Side-chain changes in a nanobody against a GyrI-like protein

Target, a GyrI-like domain-containing protein from Pseudomonadota: MEVVEQGGMTVAGVLVQAPWQRLWDEVPKAWQQVFQRAPELQALQQGPFMDVSLGLVDSAYLQLVGVRLREGAAVPRGFTAVHIPAQKLLRHRHVGPAAGIADSFGAMYAWARRHGVALGDFKLDFGYLPSGDETEHELLAGLLPEVAWRSAHAG

Starting nanobody: QVQLQESGGGLVQAGGSLRLSCAASGNTGSIGTMGWYRQAPGKEREFVASITSGGSTKYADSVKGRFTISRDNAKNTVYLQMNSLKPEDTAVYYCAVTAYSRYSPSYGREYWGQGTQVTVSS

Predicted starting complex, target first:
Amino acid sequence: MEVVEQGGMTVAGVLVQAPWQRLWDEVPKAWQQVFQRAPELQALQQGPFMDVSLGLVDSAYLQLVGVRLREGAAVPRGFTAVHIPAQKLLRHRHVGPAAGIADSFGAMYAWARRHGVALGDFKLDFGYLPSGDETEHELLAGLLPEVAWRSAHAG
Amino acid sequence: QVQLQESGGGLVQAGGSLRLSCAASGNTGSIGTMGWYRQAPGKEREFVASITSGGSTKYADSVKGRFTISRDNAKNTVYLQMNSLKPEDTAVYYCAVTAYSRYSPSYGREYWGQGTQVTVSS
């Protein structure tokens, strides 16, 4: 567990906006679209595939699944892009199966409470592979006050 | 889909013990946190205990020191050992689990059992 300064980034992918109960059904469909385009994204991406929890808007959760774009890369046609400003994040390396990731985020929030660090709803989860063979993830949670993300130009 | 089957409830005298079990079956490949909740007549359902896949436990204050949660990951089964039972523990006890897909690790789906009655007589 460590608080880090993360520079700004642009994330491009498929956006899901849905109530919590529907995320189970909708996010896998979004990943299918992203992974179908994985060969194209290889030249554009910085690091592994990722999931961004952008927060709650009108009782719906916003999840963006895709890639961090390299500086100067164009947004792929049909993808949604957002800019995430530079900010402090709590970072944790998750090793193990996907079923443990929610527990790892829980441990991050518990650690933050013990150390007087206030976390919001913004989250990053890096480490997805098209093959499905990933064994670890880099998890990050945003400190309060939340830093606003914004739409970036669509490609 | 995940199906949950509770067992081990029943009638017991105050000061006695019961052990509840809950087995998860079906598409169980990504079971995360497992837990127990209870609902007494005329009251809201309340948290009793939970255990993560890594074995970390959490208890309601009203049961600390008397109840012990454990799990067997190979069997996808969670247990609640209830000692020093009190009439106030009388309730329907529900097993709950959160299942995750590889692509939905932070927003898993919650499944609930049908409940098992625990009655503690004075």

The target site combines helical residues, including Trp20, Trp24, Trp31 and Ala98 to Asp103, strand residues such as Ser53, Lys123 and Asp125, and a loop running from Tyr128 to Asp133. Numbering is sequential along each chain and follows no antibody scheme. All structures and effects reported here are computed, not measured. Each variant is built on and compared with the reference, the best design so far. Initially this is the starting nanobody, which has no reliably predicted binding position.

Binding-wise, the Tyr100→Met + Ser101→Asp variant is predicted to be impaired. These CDR3 changes remove an aromatic ring and add a negative charge. Neither design docks convincingly, so contacts cannot explain the decline, and the pair is dropped.

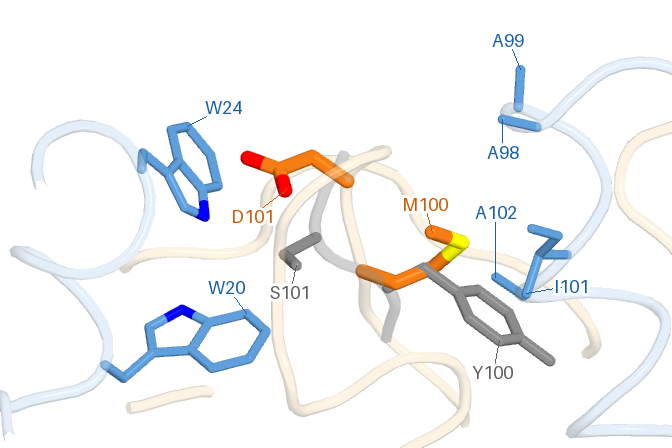
Tyr100→Met + Ser101→Asp near target Trp20, Trp24 and Ala99, with the old binder overlaid on the new pose, old side chains gray, new ones orange and target residues blue. These views use one predicted model apiece and draw its polar contacts as dashes; only those that persist from model to model count as bonds in the text.

Given Arg102→Asn + Arg109→Ile, the variant is expected to fall short of the reference in binding. CDR3 loses two positive charges, but the pose is still uncertain and neither change can be singled out. Both arginines stay.

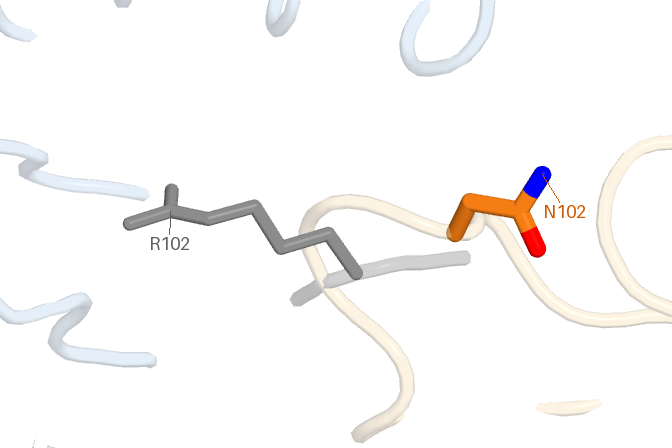
Arg102→Asn, with the old binder overlaid on the new pose and no target residue close enough to draw.

Ser106→Arg is worth a look, because it improves predicted binding. A well-defined complex now appears. The new CDR3 arginine forms salt bridges with target Asp51 and Asp125, hydrogen-bonds to target Ser53 and lies against Phe105 and Lys123. Its length and charged tip probably let it reach polar partners that serine cannot. This variant becomes the reference.

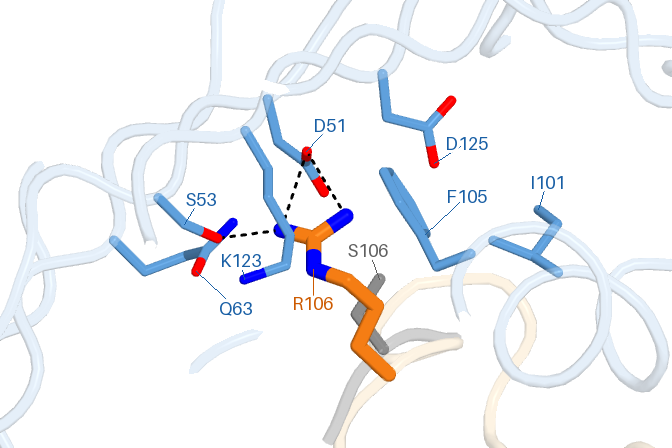
Ser106→Arg among target Asp51, Ser53, Phe105, Lys123 and Asp125.

The Gly29→Arg + Ser53→Leu variant outperforms the reference in modelled binding. In CDR2, serine only grazed target Ala99, Gly100 and Asp103, whereas leucine rests on Pro97 and Ala99, a good nonpolar match. In CDR1, Arg29 brushes target Ala99 where glycine had no consistent contact. Binder Thr33 gains a hydrogen bond to target Asp103, while binder Tyr107 loses one to target Ser53. The credit cannot be divided, and both changes are kept.

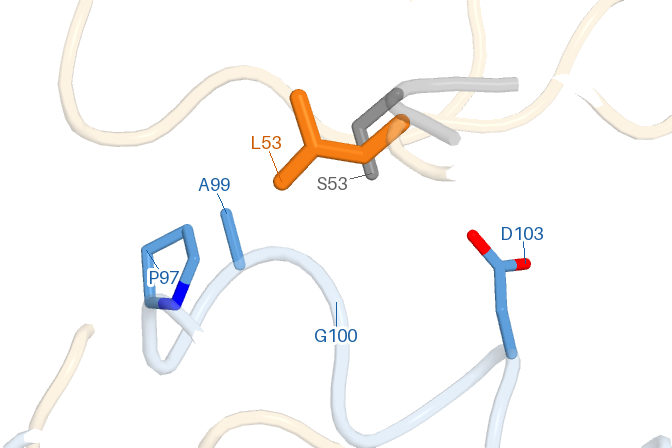
Ser53→Leu beside target Pro97, Ala99, Gly100 and Asp103.

For the modelled complex, Gly32→Tyr + Ser104→Val is a strongly affinity-reducing pair. Locally, both residues gain contacts. Tyr32 in CDR1 covers target Ala99, Gly100 and Asp103 and hydrogen-bonds to the last, where glycine only skimmed Ala99. Val104 in CDR3 adds target Leu23 and Trp24 to serine's contact with Val27. However, binder Thr33 and Thr52 lose their contacts with target Asp103, and Leu53 leaves Ala99. The added bulk may displace neighbouring residues, and the pair is dropped.

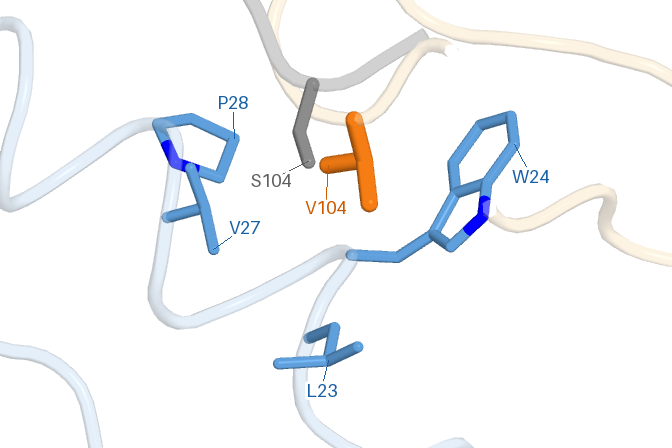
Ser104→Val beside target Leu23, Trp24, Val27 and Pro28.

In this binder, Leu53→Phe reduces predicted binding. The ring keeps target Pro97 and the residue gains a backbone hydrogen bond with Asp103, but the Ala99 contact goes. Binder Thr33 and Tyr103 lose their hydrogen bonds to target Asp103 and Trp31, respectively, and Ser104 shifts from Val27 to Trp24. A rigid ring seems to fit this patch less well than leucine, which stays.

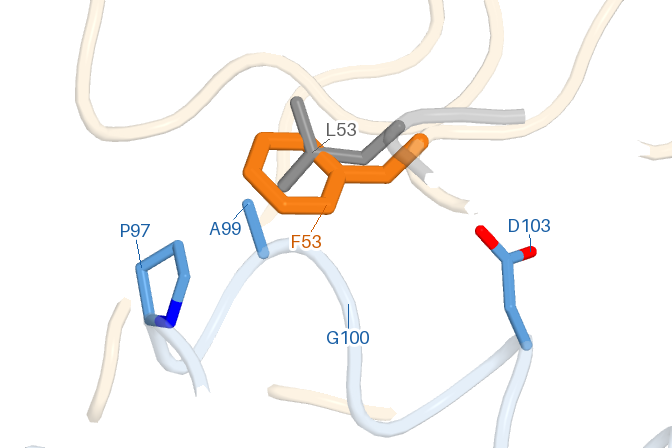
Leu53→Phe beside target Pro97, Ala99, Gly100 and Asp103.

Binding-wise, the Arg102→Met + Pro105→Val variant is predicted to be severely impaired. In the reference, Arg102 touches target Ala98 and Gly132, hydrogen-bonds to the Leu129 backbone and pairs with Glu134, while Pro105 sits against Ala98, Ile101 and Tyr128. The variant no longer docks reliably. Proline restricts the backbone and may help shape CDR3, but either change could be responsible. Neither is kept.

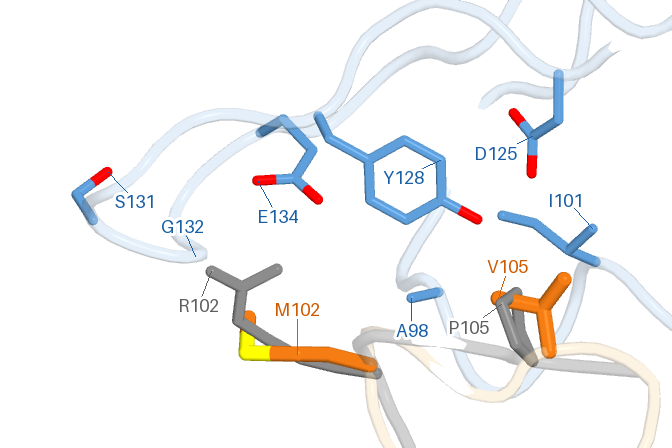
Arg102→Met + Pro105→Val near target Ala98, Ile101, Tyr128 and Glu134.

Given Gly32→Phe + Arg102→Leu, the variant is expected to fall far short of the reference in binding. It has no dependable pose, so there are no new contacts to compare. Both variants with a ring at binder position 32 fare badly, which hints at limited room near target Ala99, although each carries a second change. The reference stands.

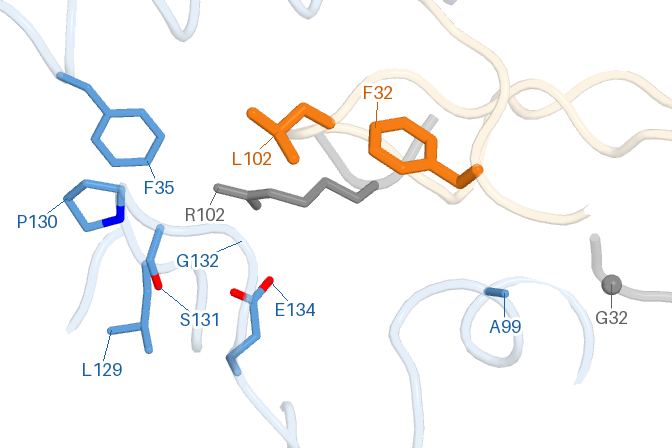
Gly32→Phe + Arg102→Leu near target Phe35, Ala99, Leu129 and Glu134.

Tyr103→Glu is worth a look, because it leaves predicted binding about where it was. Glutamate keeps this CDR3 residue's packing on target Pro28 and Trp31 and its backbone hydrogen bond with Trp31. It gives up Phe35, which binder Arg102 now touches, and Leu53 loses target Pro97. Glutamate's methylene groups may stand in for part of the ring. With no clear gain, tyrosine stays.

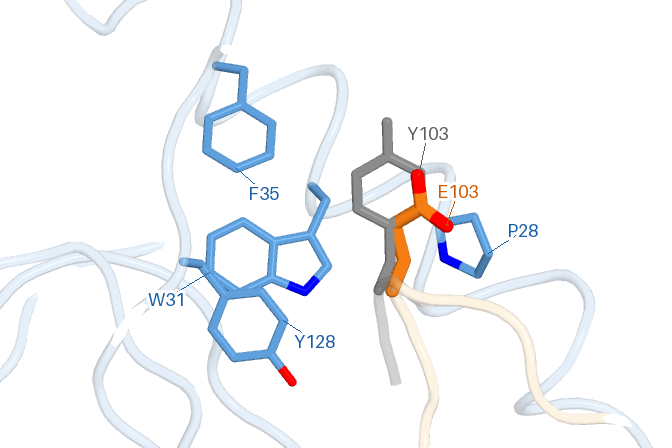
Tyr103→Glu beside target Pro28, Trp31, Phe35 and Tyr128.

The Arg29→Tyr variant badly underperforms the reference in modelled binding. Arginine only brushed target Ala99, whereas tyrosine settles against Trp24. Binder Ser30 and Ala99 gain contacts too, but Ser101 loses target Trp24, Ser104 loses Val27 and Thr33 loses its bond to Asp103. The ring may compete with CDR3 for the tryptophan. Arg29 is retained.

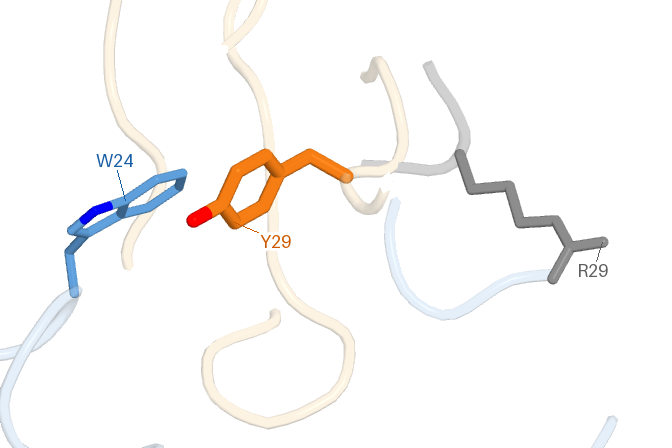
Arg29→Tyr beside target Trp24, with the old binder overlaid on the new pose.

For the modelled complex, Gly108→Glu is an affinity-reducing change. This CDR3 glycine lightly touches target Trp20 and Trp24. Glutamate only grazes Trp24 and finds no charged partner, and binder Thr33 again loses its hydrogen bond. The loop may need glycine's flexibility, though the contacts say little. The change is dropped.

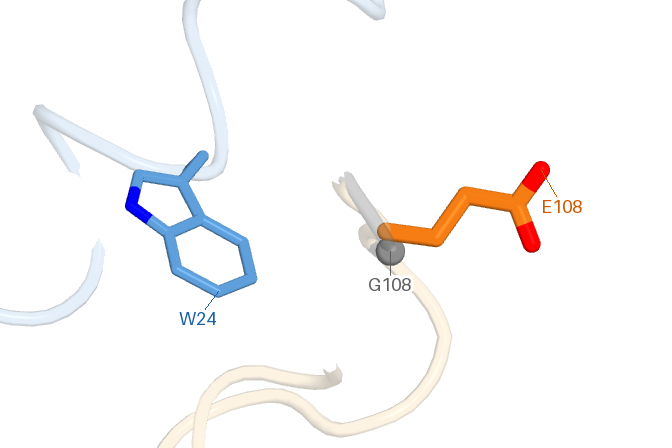
Gly108→Glu beside target Trp24.

In this binder, Ser30→Glu + Tyr107→Val boosts predicted binding. Valine keeps tyrosine's packing on target Trp20 and Leu23 but gives up Gln63, hydrogen bond included. Glu30 in CDR1 adds a light touch on target Trp24 to serine's on Ala99. Binder Arg106 now reaches Trp20, and Arg102 gains packing and a backbone hydrogen bond with target Tyr128, so the smaller residue may let CDR3 settle differently. Binder Tyr103 loses target Phe35, and Thr33 loses its bond to Asp103, which is evidently dispensable here. Both changes enter the reference.

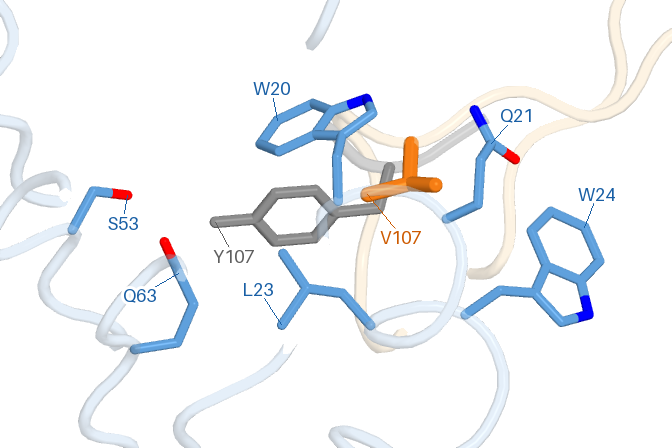
Tyr107→Val near target Trp20, Leu23, Ser53 and Gln63.

Binding-wise, the Ser101→Leu variant is predicted to be greatly impaired. Both residues lie against target Trp24. Binder Tyr103 regains Phe35 and Val107 gains Trp24, but Arg102 loses target Tyr128 and Arg106 loses Trp20. Leucine should suit a tryptophan chemically, so its size may be what disturbs the loop. Serine stays.

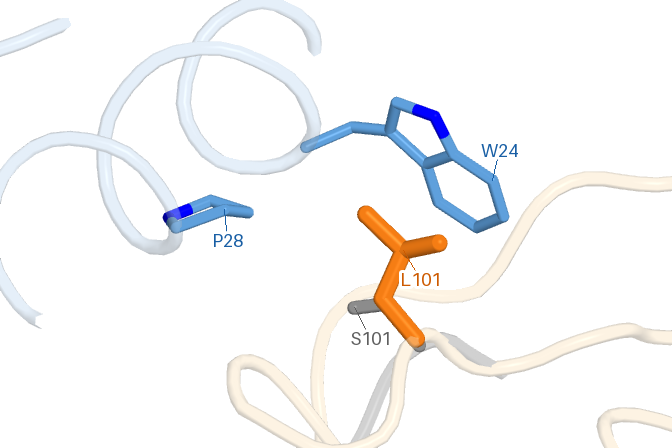
Ser101→Leu beside target Trp24 and Pro28.

Given Arg102→Ile + Ser104→Ala, the variant is expected to surpass the reference in binding. Isoleucine keeps only target Ala98, giving up Tyr128, Leu129, Gly132 and the Glu134 salt bridge. Alanine holds serine's contact with target Val27, a natural partner for a methyl group. Meanwhile, binder Arg29 forms a salt bridge with target Asp133 and a hydrogen bond to the Ser131 backbone, and Tyr103 regains Phe35. Arg29 may be taking over the hold on this target loop. Losing Arg102 therefore cannot be assumed to explain the earlier declines. Both changes are carried forward.

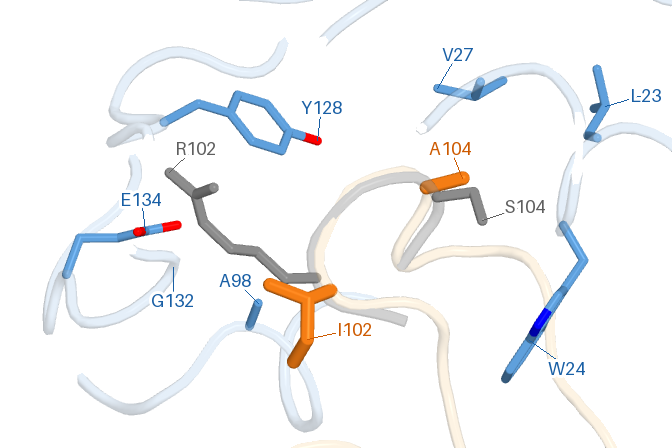
Arg102→Ile + Ser104→Ala near target Val27, Ala98, Tyr128 and Glu134.

Glu30→Ser + Tyr100→Phe is worth a look, because it sharply impairs predicted binding. Glu30 now packs against target Trp24, and the restored serine only skims Ala99. Phenylalanine keeps target Ala102 but loses tyrosine's contact with Ala99. Either loss could matter, though such modest shifts do not fully explain so large a drop. Neither change is kept.

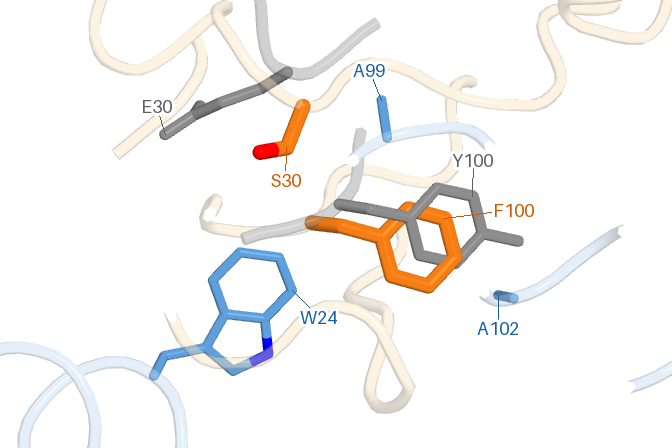
Glu30→Ser + Tyr100→Phe near target Trp24, Ala99 and Ala102.

The Tyr103→Thr variant falls far below the reference in modelled binding. Tyrosine spans target Pro28, Trp31 and Phe35, with a backbone hydrogen bond to Trp31 and a further bond to the Pro130 backbone. With threonine, no reliable pose remains. Since glutamate was tolerated in an earlier reference, reach may matter more than aromaticity, or threonine's branching may distort the loop. Tyrosine stays.

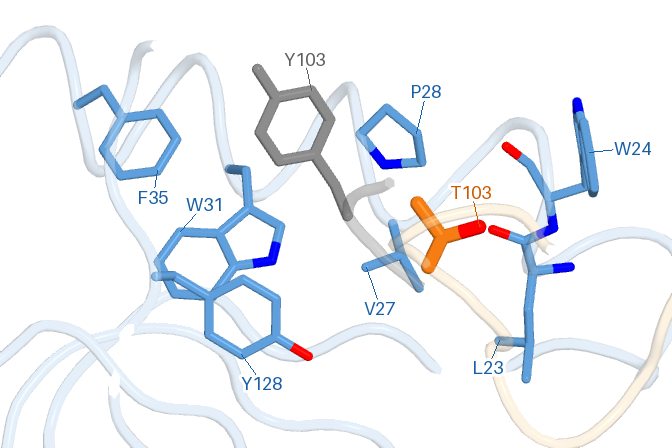
Tyr103→Thr near target Pro28, Trp31 and Phe35, with the variant overlaid on the earlier pose.

The best design carries Gly29→Arg + Ser30→Glu + Ser53→Leu + Arg102→Ile + Ser104→Ala + Ser106→Arg + Tyr107→Val. It has a confidently modelled interface and is predicted to bind far better than the start.

Final nanobody: QVQLQESGGGLVQAGGSLRLSCAASGNTREIGTMGWYRQAPGKEREFVASITLGGSTKYADSVKGRFTISRDNAKNTVYLQMNSLKPEDTAVYYCAVTAYSIYAPRVGREYWGQGTQVTVSS

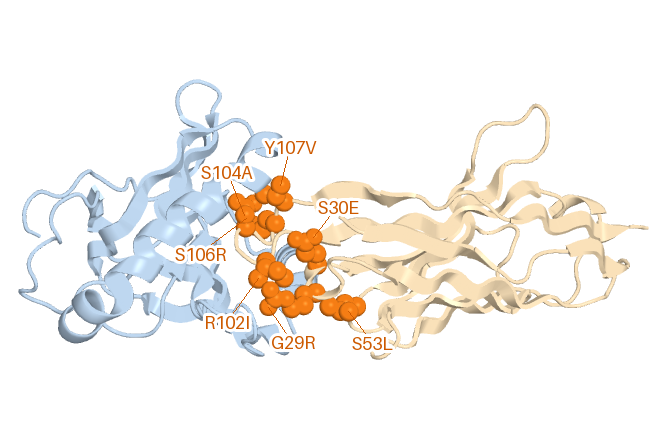
The whole final complex, with the target pale blue, the binder pale orange and side chains that differ from the start as orange spheres.

The predictions favor an interface carried mainly by CDR3. Arginine at binder position 106 has the clearest individual support. It ends up against target Trp20, Phe105 and Lys123 and hydrogen-bonded to Ser53, although its early salt bridges are gone and Lys123 puts a like charge nearby. Position 103 appears to need a side chain long enough to cover target Pro28 and Trp31. Compact nonpolar residues fill in around these: Ile102 and Pro105 on target Ala98, Ala104 on Val27, and Val107 on Trp20, Leu23 and Trp24. Binder Tyr100 and Leu53 cover the patch around target Ala99, Glu30 and Ser101 rest on Trp24, and Arg29 and Arg109 pair with target Asp133 and Asp25, respectively. Many of these residues were tested only in pairs.

The predictions disfavor tyrosine at binder position 29, phenylalanine at 53, leucine at 101, threonine at 103 and glutamate at 108, and less certainly a ring at 32. On this target, they favor side chains that fit without unseating the rest of CDR3 over bulk that only adds local contact.